The starting design is a 67-residue minibinder with two helices joined by a loop, modelled against its target, sarcosine oxidase subunit gamma from Actinomycetes. Every structure and outcome here is a computer prediction, with no laboratory measurement behind it.

Target sequence: MSPLAGFDGVADGRLRVREVPFLRQTNVRADPDRVPSSLGLRLPVEPGTWLRSGEADVLWLGPDEWLVIGDADLPRSEDMAVTDVSAQRTTLLVAGPGARDLLAHGCSLDLHPSVFGPGRCAQTMLARAQVILVAREDDEFRVLVRASFARYLADWIIDAAVDY

Starting design: GLEELKAAVDEVRISLYAINEEIDDSDPEYEELSNSYYAIMYILQKMWYTLSKLIKAQKAKEAAEAQ

The two are predicted to dock like this:
Amino acid sequence: MSPLAGFDGVADGRLRVREVPFLRQTNVRADPDRVPSSLGLRLPVEPGTWLRSGEADVLWLGPDEWLVIGDADLPRSEDMAVTDVSAQRTTLLVAGPGARDLLAHGCSLDLHPSVFGPGRCAQTMLARAQVILVAREDDEFRVLVRASFARYLADWIIDAAVDY
Amino acid sequence: GLEELKAAVDEVRISLYAINEEIDDSDPEYEELSNSYYAIMYILQKMWYTLSKLIKAQKAKEAAEAQ
């Protein structure tokens, strides 16, 4: 059962919020200089970026750490440590013309599209929850929150959305 | 040199990460400490990346001068 069972979300003309349940999530530890791109997995090396690799999104989490979101055939390599972490974080979709304003209520990052546009990701706080924030196309964001904070954050989002 | 500076930045980053894991979300200062953590970590990651680029440029310059 999802930690967000019974969460109805938000859907109006400016804001859409819902759970994206059951995403496969895989943590990858590697030295990017030792894992050639020819193995079929593309690893972004610039901090705070993500890219699509096949059917998955690959998020930079640190100099030797990535989160792979989605179904991907990860190559076998002695230079990579691969761990299924699908249960660690719940994903919320926050999208629409009001999405950046909503997130700004609880996040200190500069979310202006020129700074945090498509292709950017960040580990940060949203209200009291530690999250991974992912900027996608069309004012769409994914908010990955530790499962133990998922209900708290969903409730916070509903409260924040009331003041729209 | 630049390699040693980059290693020092990385050690600070790793130490700070370990401290952040110790912050209890019931602590009245949790939000302030966690926000400070992410702000500092952002700066450290930018320094790390800049140093990485400088090291690459230095190695490329040294290789060109060796020819």
């Amino acid at each position: 059962m999802s930690p967000l069972a019974g969460f109805d979300g938000v859907a109006d003309g400016r804001l859409r919020v819902r759970e994206v349940p059951f995403l496969r999530q895989t943590n990858v530890r590697a030295d990017p200089d030792r894992v050639p791109s020819s193995l079929g997995l593309r690893l972004p090396v610039e901090p705070g970026t993500w890219l699509r690799s096949g059917e998955a999104d690959v998020l930079w989490l640190g100099p030797d750490e990535w989160l792979v979101i989605g179904d991907a055939d990860l190559p076998r390599s002695e230079d990579m440590a691969v761990t299924d972490v699908s249960a660690q974080r719940t994903t919320l979709l926050v999208a629409g013309p009001g999405a950046r304003d909503l997130l700004a209520h609880g996040c200190s990052l500069d979310l202006h599209p020129s700074v945090f546009g498509p292709g950017r990701c960040a580990q940060t706080m949203l209200a009291r929850a530690q999250v991974i924030l992912v900027a996608r196309e069309d004012d769409e964001f994914r908010v990955l929150v530790r499962a133990s904070f998922a209900r708290y954050l969903a409730d916070w989002i509903i409260d924040a959305a009331v003041d729209y | 040199g630049l390699e040693e500076l980059k290693a020092a930045v990385d050690e600070v980053r790793i130490s700070l990460y370990a401290i952040n894991e110790e912050i209890d979300d019931s602590d009245p200062e949790y939000e302030e400490l966690s926000n400070s953590y992410y702000a500092i970590m952002y700066i450290l990651q930018k320094m790390w990346y800049t140093l990485s680029k400088l090291i690459k440029a230095q190695k490329a310059k040294e290789a060109a001068e060796a020819q």

The binder's second helix makes most of the contact. Its Glu31 forms a salt bridge with target Arg128, Ser34 and Asn35 touch target Met125, and Tyr38 lies across target Gln123, Thr124, Met125 and Gln130. Further along, binder Gln45 meets target Trp60, Trp48 meets target Pro63, and Tyr49 covers target Glu46 and Pro47.

From the first helix, binder Arg13 reaches target Pro63, while Asp25 touches target Phe149 and makes a backbone hydrogen bond with target Arg128. In the loop, binder Tyr30 rests against target Met125 and Arg128.

Each candidate is made from the best design so far, the incumbent, and compared with it.

## Candidate 1

Is the aspartate 24 to glutamine variant a poorer predicted binder than the incumbent?

Result: Yes, a far poorer one. Binder Asp24, at the end of the first helix, has no steady target contact, yet with a longer, neutral side chain there the binder cannot be placed with confidence. The contacts do not explain this, and the starting design stays.

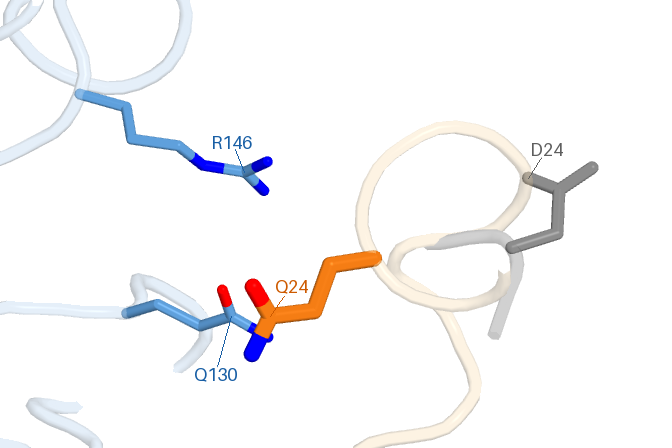
Aspartate 24 to glutamine, overlaid on the earlier pose near target Gln130 and Arg146, with the old side chain gray, the new one orange and target residues blue. The close-ups each come from a single predicted structure, whose polar contacts are dashed; the discussion ignores those that don't recur across predictions.

## Candidate 2

Would arginine 13 to aspartate, with glutamine 45 to arginine, be a gain or a loss for binding?

Result: A predicted loss. The short Asp13 gives up the contact Arg13 had with target Pro63. On the second helix, Arg45 still touches target Trp60, adds Pro63 and hydrogen-bonds to the backbone of Leu61. New contacts appear elsewhere too, so a busier interface need not be a better one. Neither replacement can be blamed alone, and neither is kept.

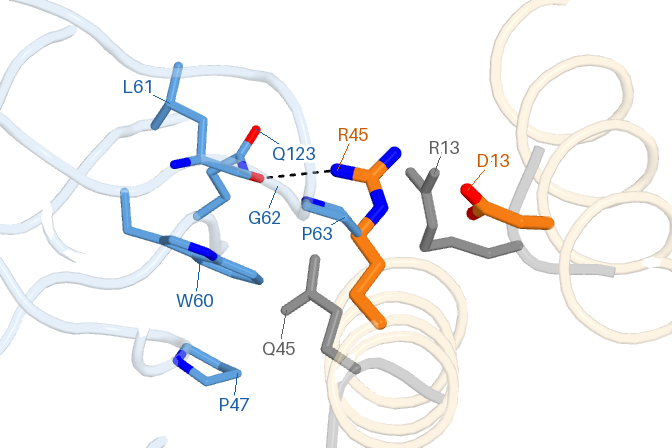
Arginine 13 to aspartate and glutamine 45 to arginine, with target Pro47, Trp60, Leu61, Gly62, Pro63 and Gln123.

## Candidate 3

Tyrosine 17 to glutamine: good idea or bad idea for binding?

Result: A good idea, as predicted affinity rises. Neither side chain at this first-helix position holds a steady contact with the target, so the interface offers no explanation. Glutamine may suit the helix better than the bulky ring does. The incumbent now carries Gln17.

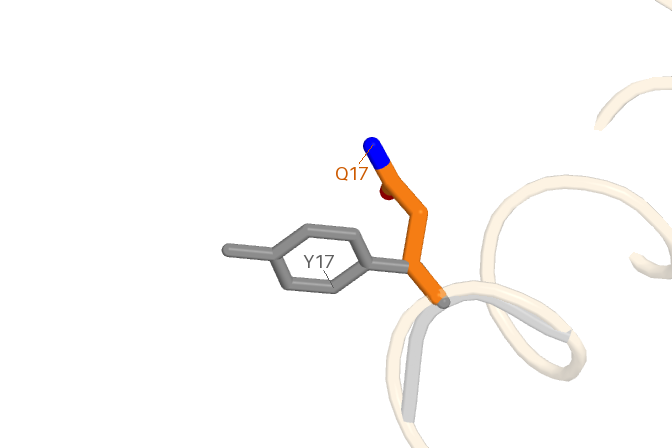
Tyrosine 17 to glutamine, with no target residue close enough to draw.

## Candidate 4

How would you characterise the binding outcome of glutamate 31 to arginine?

Result: Severely impaired binding is predicted. Binder Glu31 lies against target Arg128 and pairs with its positive charge. Arg31 instead hydrogen-bonds to the backbone of target Ala127, while binder Asp25 and Tyr30 also lose contacts. Swapping attraction for like-charge repulsion probably unsettles this end of the interface. Glu31 stays.

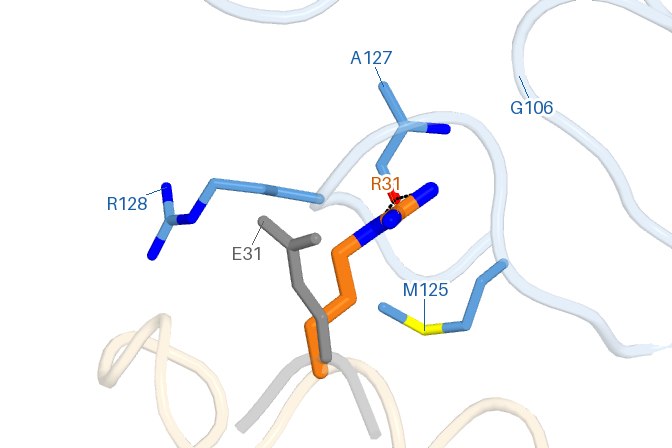
Glutamate 31 to arginine, with target Gly106, Met125, Ala127 and Arg128.

## Candidate 5

Does asparagine 20 to glutamate, with glutamine 45 to glycine, make a poorer binder?

Result: Yes, much poorer in the prediction. In the incumbent, Asn20 only grazes target Gln130, and Gln45 rests on target Pro47 and Trp60. The variant has no dependable pose. Glycine removes a packing side chain and tends to loosen helices, while glutamate adds negative charge, and either could be responsible. Both are dropped.

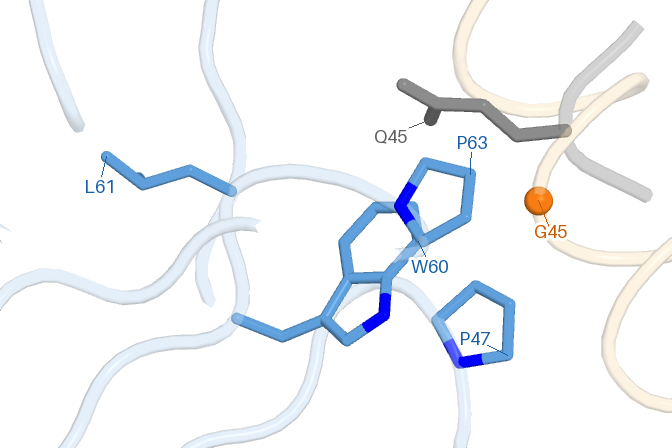
Glutamine 45 to glycine, with target Pro47, Trp60, Leu61 and Pro63.

## Candidate 6

Would tryptophan 48 to tyrosine, with tyrosine 49 to phenylalanine, be a gain or a loss?

Result: A loss in modelled binding. Both second-helix positions keep their partners: Tyr48 touches target Pro63, and Phe49 covers target Glu46 and Pro47, adding Val45. Binder Lys56 even gains a salt bridge with target Asp33. The smaller ring at 48 may cover the proline less well, but this pair cannot establish that. The incumbent stands.

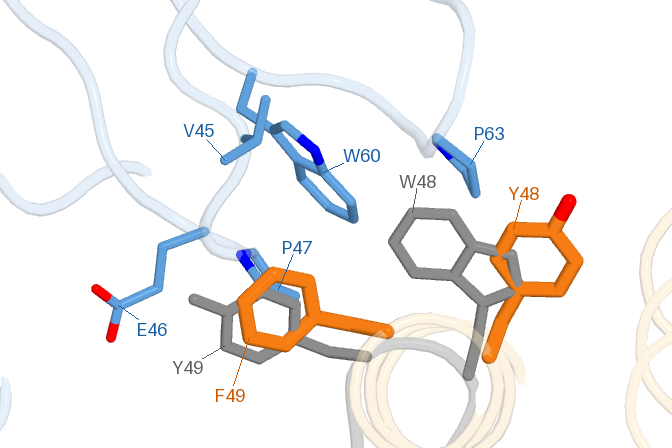
Tryptophan 48 to tyrosine and tyrosine 49 to phenylalanine, with target Val45, Glu46, Pro47, Trp60 and Pro63.

## Candidate 7

Is tyrosine 30 to glutamate a good or a bad idea for binding?

Result: A bad idea, with a steep predicted drop. From the binder's loop, Tyr30 leans on target Met125 and Arg128 and hydrogen-bonds to the arginine's backbone. Glu30 makes no lasting contact, despite the positive charge nearby. Binder Asp25 newly touches target Arg146, but that apparently cannot make up for the ring in this pose. Tyr30 stays.

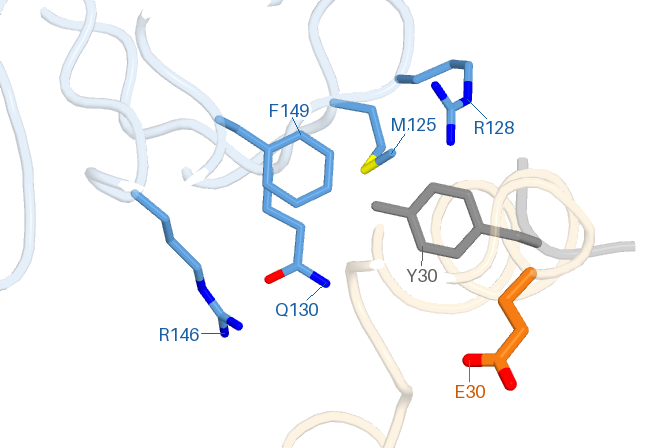
Tyrosine 30 to glutamate, with target Met125, Arg128, Gln130, Arg146 and Phe149.

## Candidate 8

What is the binding outcome of asparagine 35 to glutamine?

Result: Essentially unchanged predicted binding. Both amides sit against target Met125 from the second helix, so the extra methylene seems to fit without adding anything useful. The incumbent keeps Asn35.

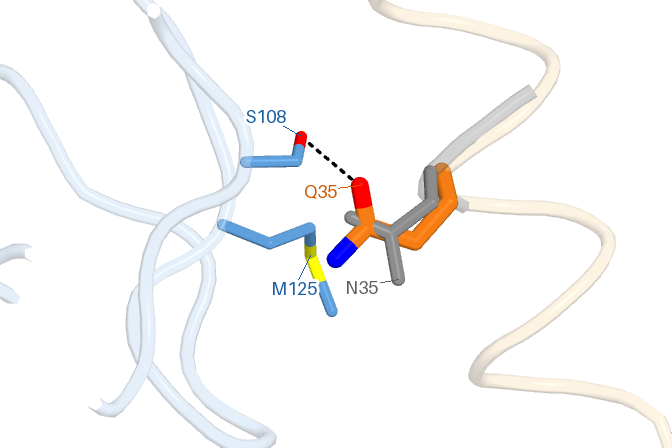
Asparagine 35 to glutamine, with target Ser108 and Met125.

## Candidate 9

Is tyrosine 49 to phenylalanine, on its own, a poorer binder than the incumbent?

Result: No, it is predicted to be about equivalent. Either ring covers target Glu46 and Pro47, so the hydroxyl appears dispensable. This points to Tyr48, alone or combined with Phe49, as the source of the loss in candidate 6. Tyr49 remains.

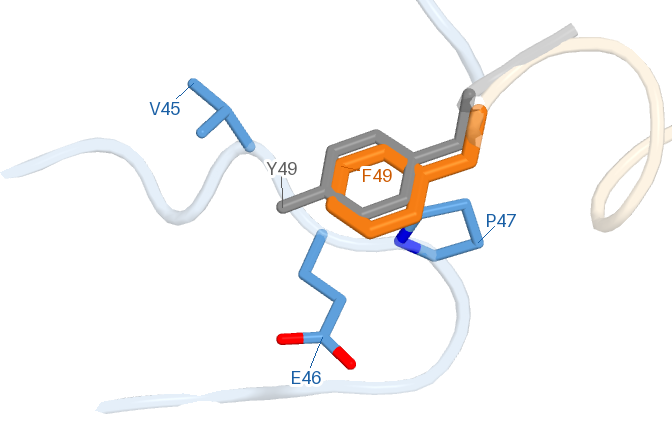
Tyrosine 49 to phenylalanine, with target Val45, Glu46 and Pro47.

## Candidate 10

Would valine 9 to arginine be a gain or a loss for binding?

Result: A predicted gain. Neither residue, early in the first helix, steadily touches the target, but the pose shifts. Binder Leu16 now meets target Pro63, Ile23 makes a backbone hydrogen bond with target Gln130, and Pro28 takes over from Asp25 against target Phe149. Binder Tyr30 loses its contact with target Met125 and its hydrogen bond to target Arg128. The benefit seems to come through this rearrangement, and Arg9 is carried forward.

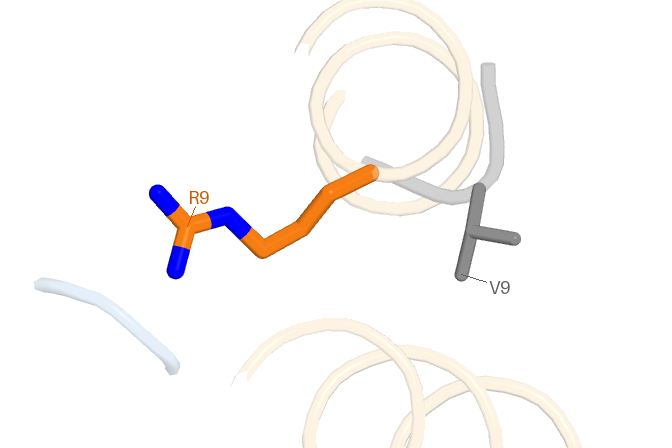
Valine 9 to arginine, with the old binder laid onto the new pose and no target residue near enough to draw.

## Candidate 11

Leucine 16 to phenylalanine, with asparagine 20 to lysine: good idea or bad?

Result: Good, as computed affinity rises. Leu16 touches target Pro63, and the broader Phe16 covers Gly62 as well; glycine, lacking a side chain, lets a flat ring come close. A helical turn away, Asn20 has no steady partner, whereas Lys20 forms a salt bridge with target Glu65 and a hydrogen bond with Gln123. Binder Asp24 also gains a backbone hydrogen bond with target Arg146. The credit belongs to the pair, and both join the incumbent.

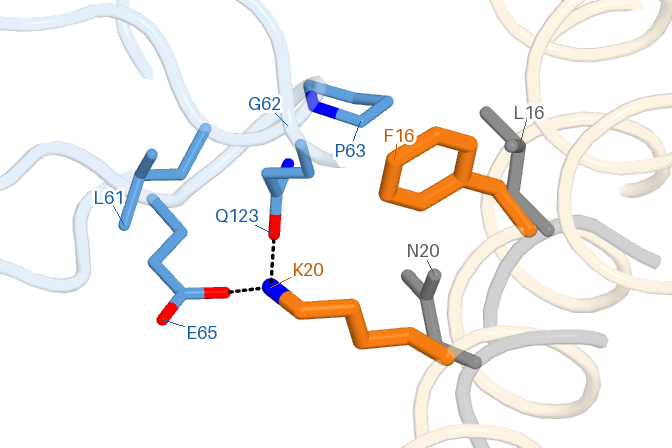
Leucine 16 to phenylalanine and asparagine 20 to lysine, with target Leu61, Gly62, Pro63, Glu65 and Gln123.

## Candidate 12

How does binding respond to taking arginine 9 back to valine?

Result: It is predicted to be badly impaired. In the current incumbent, Arg9 forms a salt bridge with target Asp33, while Val9 finds no steady partner. The pose shifts: binder Phe16 leaves target Gly62 and Pro63, Lys20 loses target Glu65, and Asp25 returns to its starting contacts. Arg9 therefore seems to favor the placement that Phe16 and Lys20 rely on, and it stays.

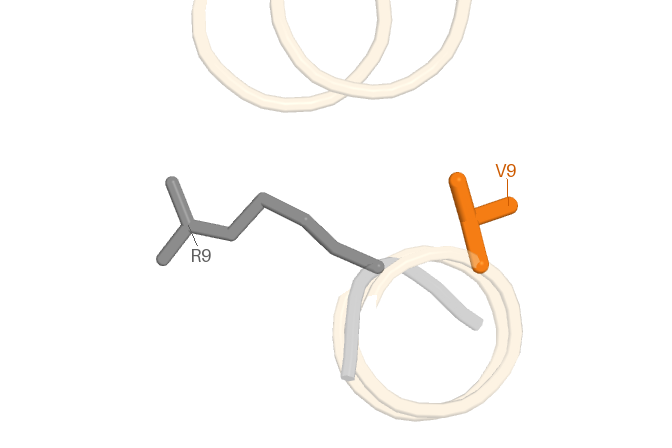
Arginine 9 to valine, with the old binder laid onto the new pose and no target residue within drawing range.

## Candidate 13

Does phenylalanine 16 to tyrosine, with glutamine 45 to aspartate, give a poorer binder?

Result: Yes, a poorer one is predicted. Tyr16 abandons target Gly62 and Pro63 to hydrogen-bond with Gln130, while Asp45 keeps the contacts with target Pro47 and Trp60. The pose moves, breaking the salt bridges from binder Arg9 and Lys20. The added hydroxyl may draw the ring away, or the new charge may suit the tryptophan poorly; the effects cannot be separated. Neither replacement is kept.

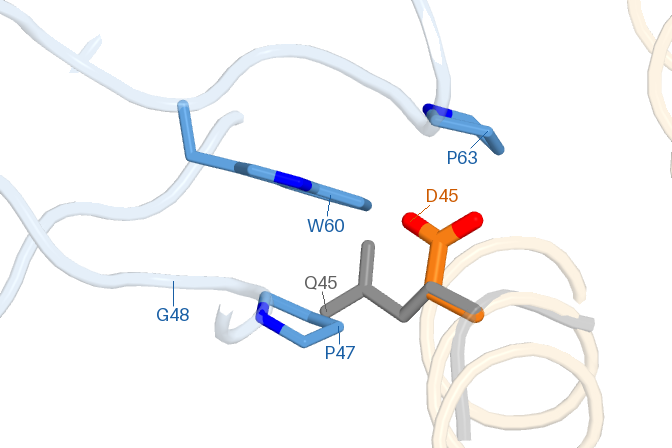
Glutamine 45 to aspartate, with target Pro47, Gly48, Trp60 and Pro63.

## Candidate 14

Would isoleucine 23 to alanine, with aspartate 24 to glutamine, be a gain or a loss?

Result: Neither, according to the prediction. Ala23 keeps the backbone hydrogen bond with target Gln130. Gln24 keeps the one with target Arg146 and adds Gln130, although binder Ser26 loses its own bond to that residue. Backbone bonding plausibly makes side-chain identity less important here. The incumbent is unchanged.

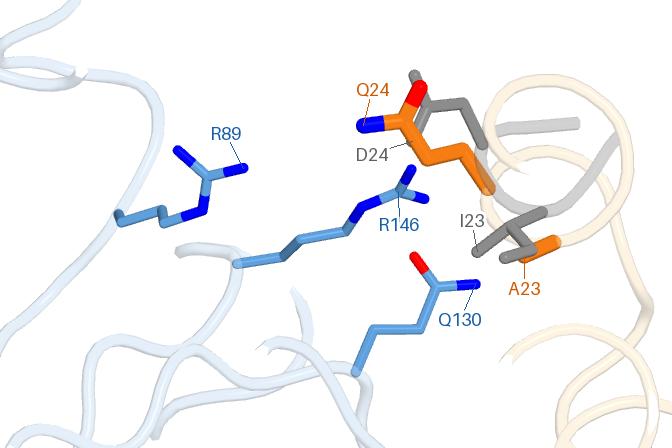
Isoleucine 23 to alanine and aspartate 24 to glutamine, with target Arg89, Gln130 and Arg146.

## Candidate 15

Is tyrosine 38 to histidine a good or a bad idea?

Result: A bad one, as expected affinity falls sharply. Binder Tyr38, midway along the second helix, spans target Gln123, Thr124 and Met125. With His38, no reliable pose emerges. The smaller, more polar ring probably cannot cover this strand in the same way. Tyr38 stays.

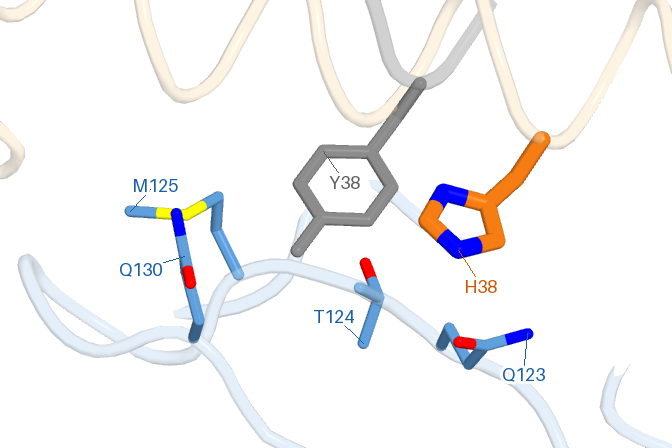
Tyrosine 38 to histidine, overlaid on the earlier pose, with target Gln123, Thr124, Met125 and Gln130.

## Candidate 16

What does aspartate 24 to glutamine alone do to binding in the current incumbent?

Result: Predicted binding is about unchanged. The backbone hydrogen bond from Asp24 to target Arg146 gives way to faint contact with Gln130 and Arg146. Elsewhere, gains include a salt bridge between binder Arg13 and target Asp64. The same replacement was very costly in candidate 1, so its effect depends on context; perhaps the better-anchored first helix now tolerates it. Asp24 remains.

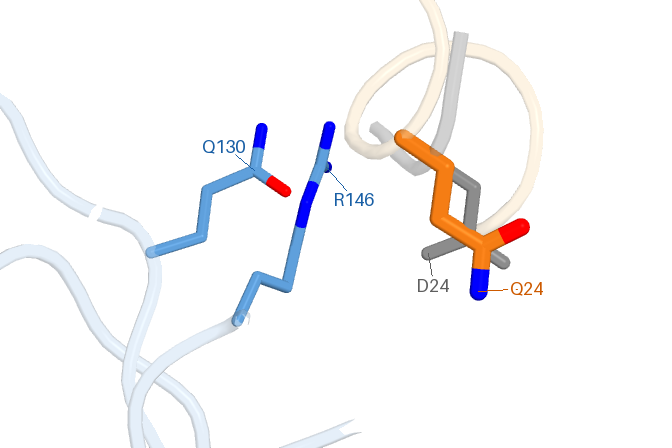
Aspartate 24 to glutamine, with target Gln130 and Arg146.

## The best design and what the target wants

Candidate 11 is the best overall. It carries valine 9 to arginine, leucine 16 to phenylalanine, tyrosine 17 to glutamine and asparagine 20 to lysine, all in the first helix. It is predicted to bind far better than the starting design, with a confidently modelled interface.

Final design: GLEELKAARDEVRISFQAIKEEIDDSDPEYEELSNSYYAIMYILQKMWYTLSKLIKAQKAKEAAEAQ

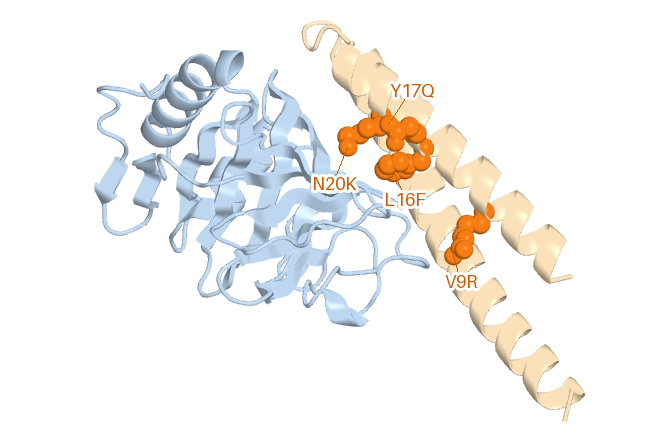
The final complex, with the target pale blue, the binder pale orange and side chains that differ from the start as orange spheres.

On the first helix, the predictions favor long, positive side chains facing the target's acids: Arg9 for target Asp33 and Lys20 for target Glu65. Between them, Phe16 suits target Gly62 and Pro63, although its benefit is seen only together with Lys20. Glutamine is preferred to tyrosine at 17, away from the contact surface. Positions 23 and 24 make backbone hydrogen bonds and tolerate the replacements tried in the final pose.

On the second helix, the predictions favor an acid at 31 for target Arg128 and tyrosine at 38 over the target's Gln123 to Met125 strand. Binder Tyr42 adds contact with target Leu109 and the Gln123 backbone. Gln45 and Trp48 cover target Pro47 and Trp60, with Trp48 also reaching Pro63. Either tyrosine or phenylalanine serves at 49, and either amide at 35.

The predictions argue against valine at 9, arginine at 31, histidine at 38 and, at least in the earlier pose, glutamate at 30. Aspartate at 13, tyrosine at 16 or 48, glutamate at 20, and arginine, glycine or aspartate at 45 also call for caution, though each appears only as part of a losing pair.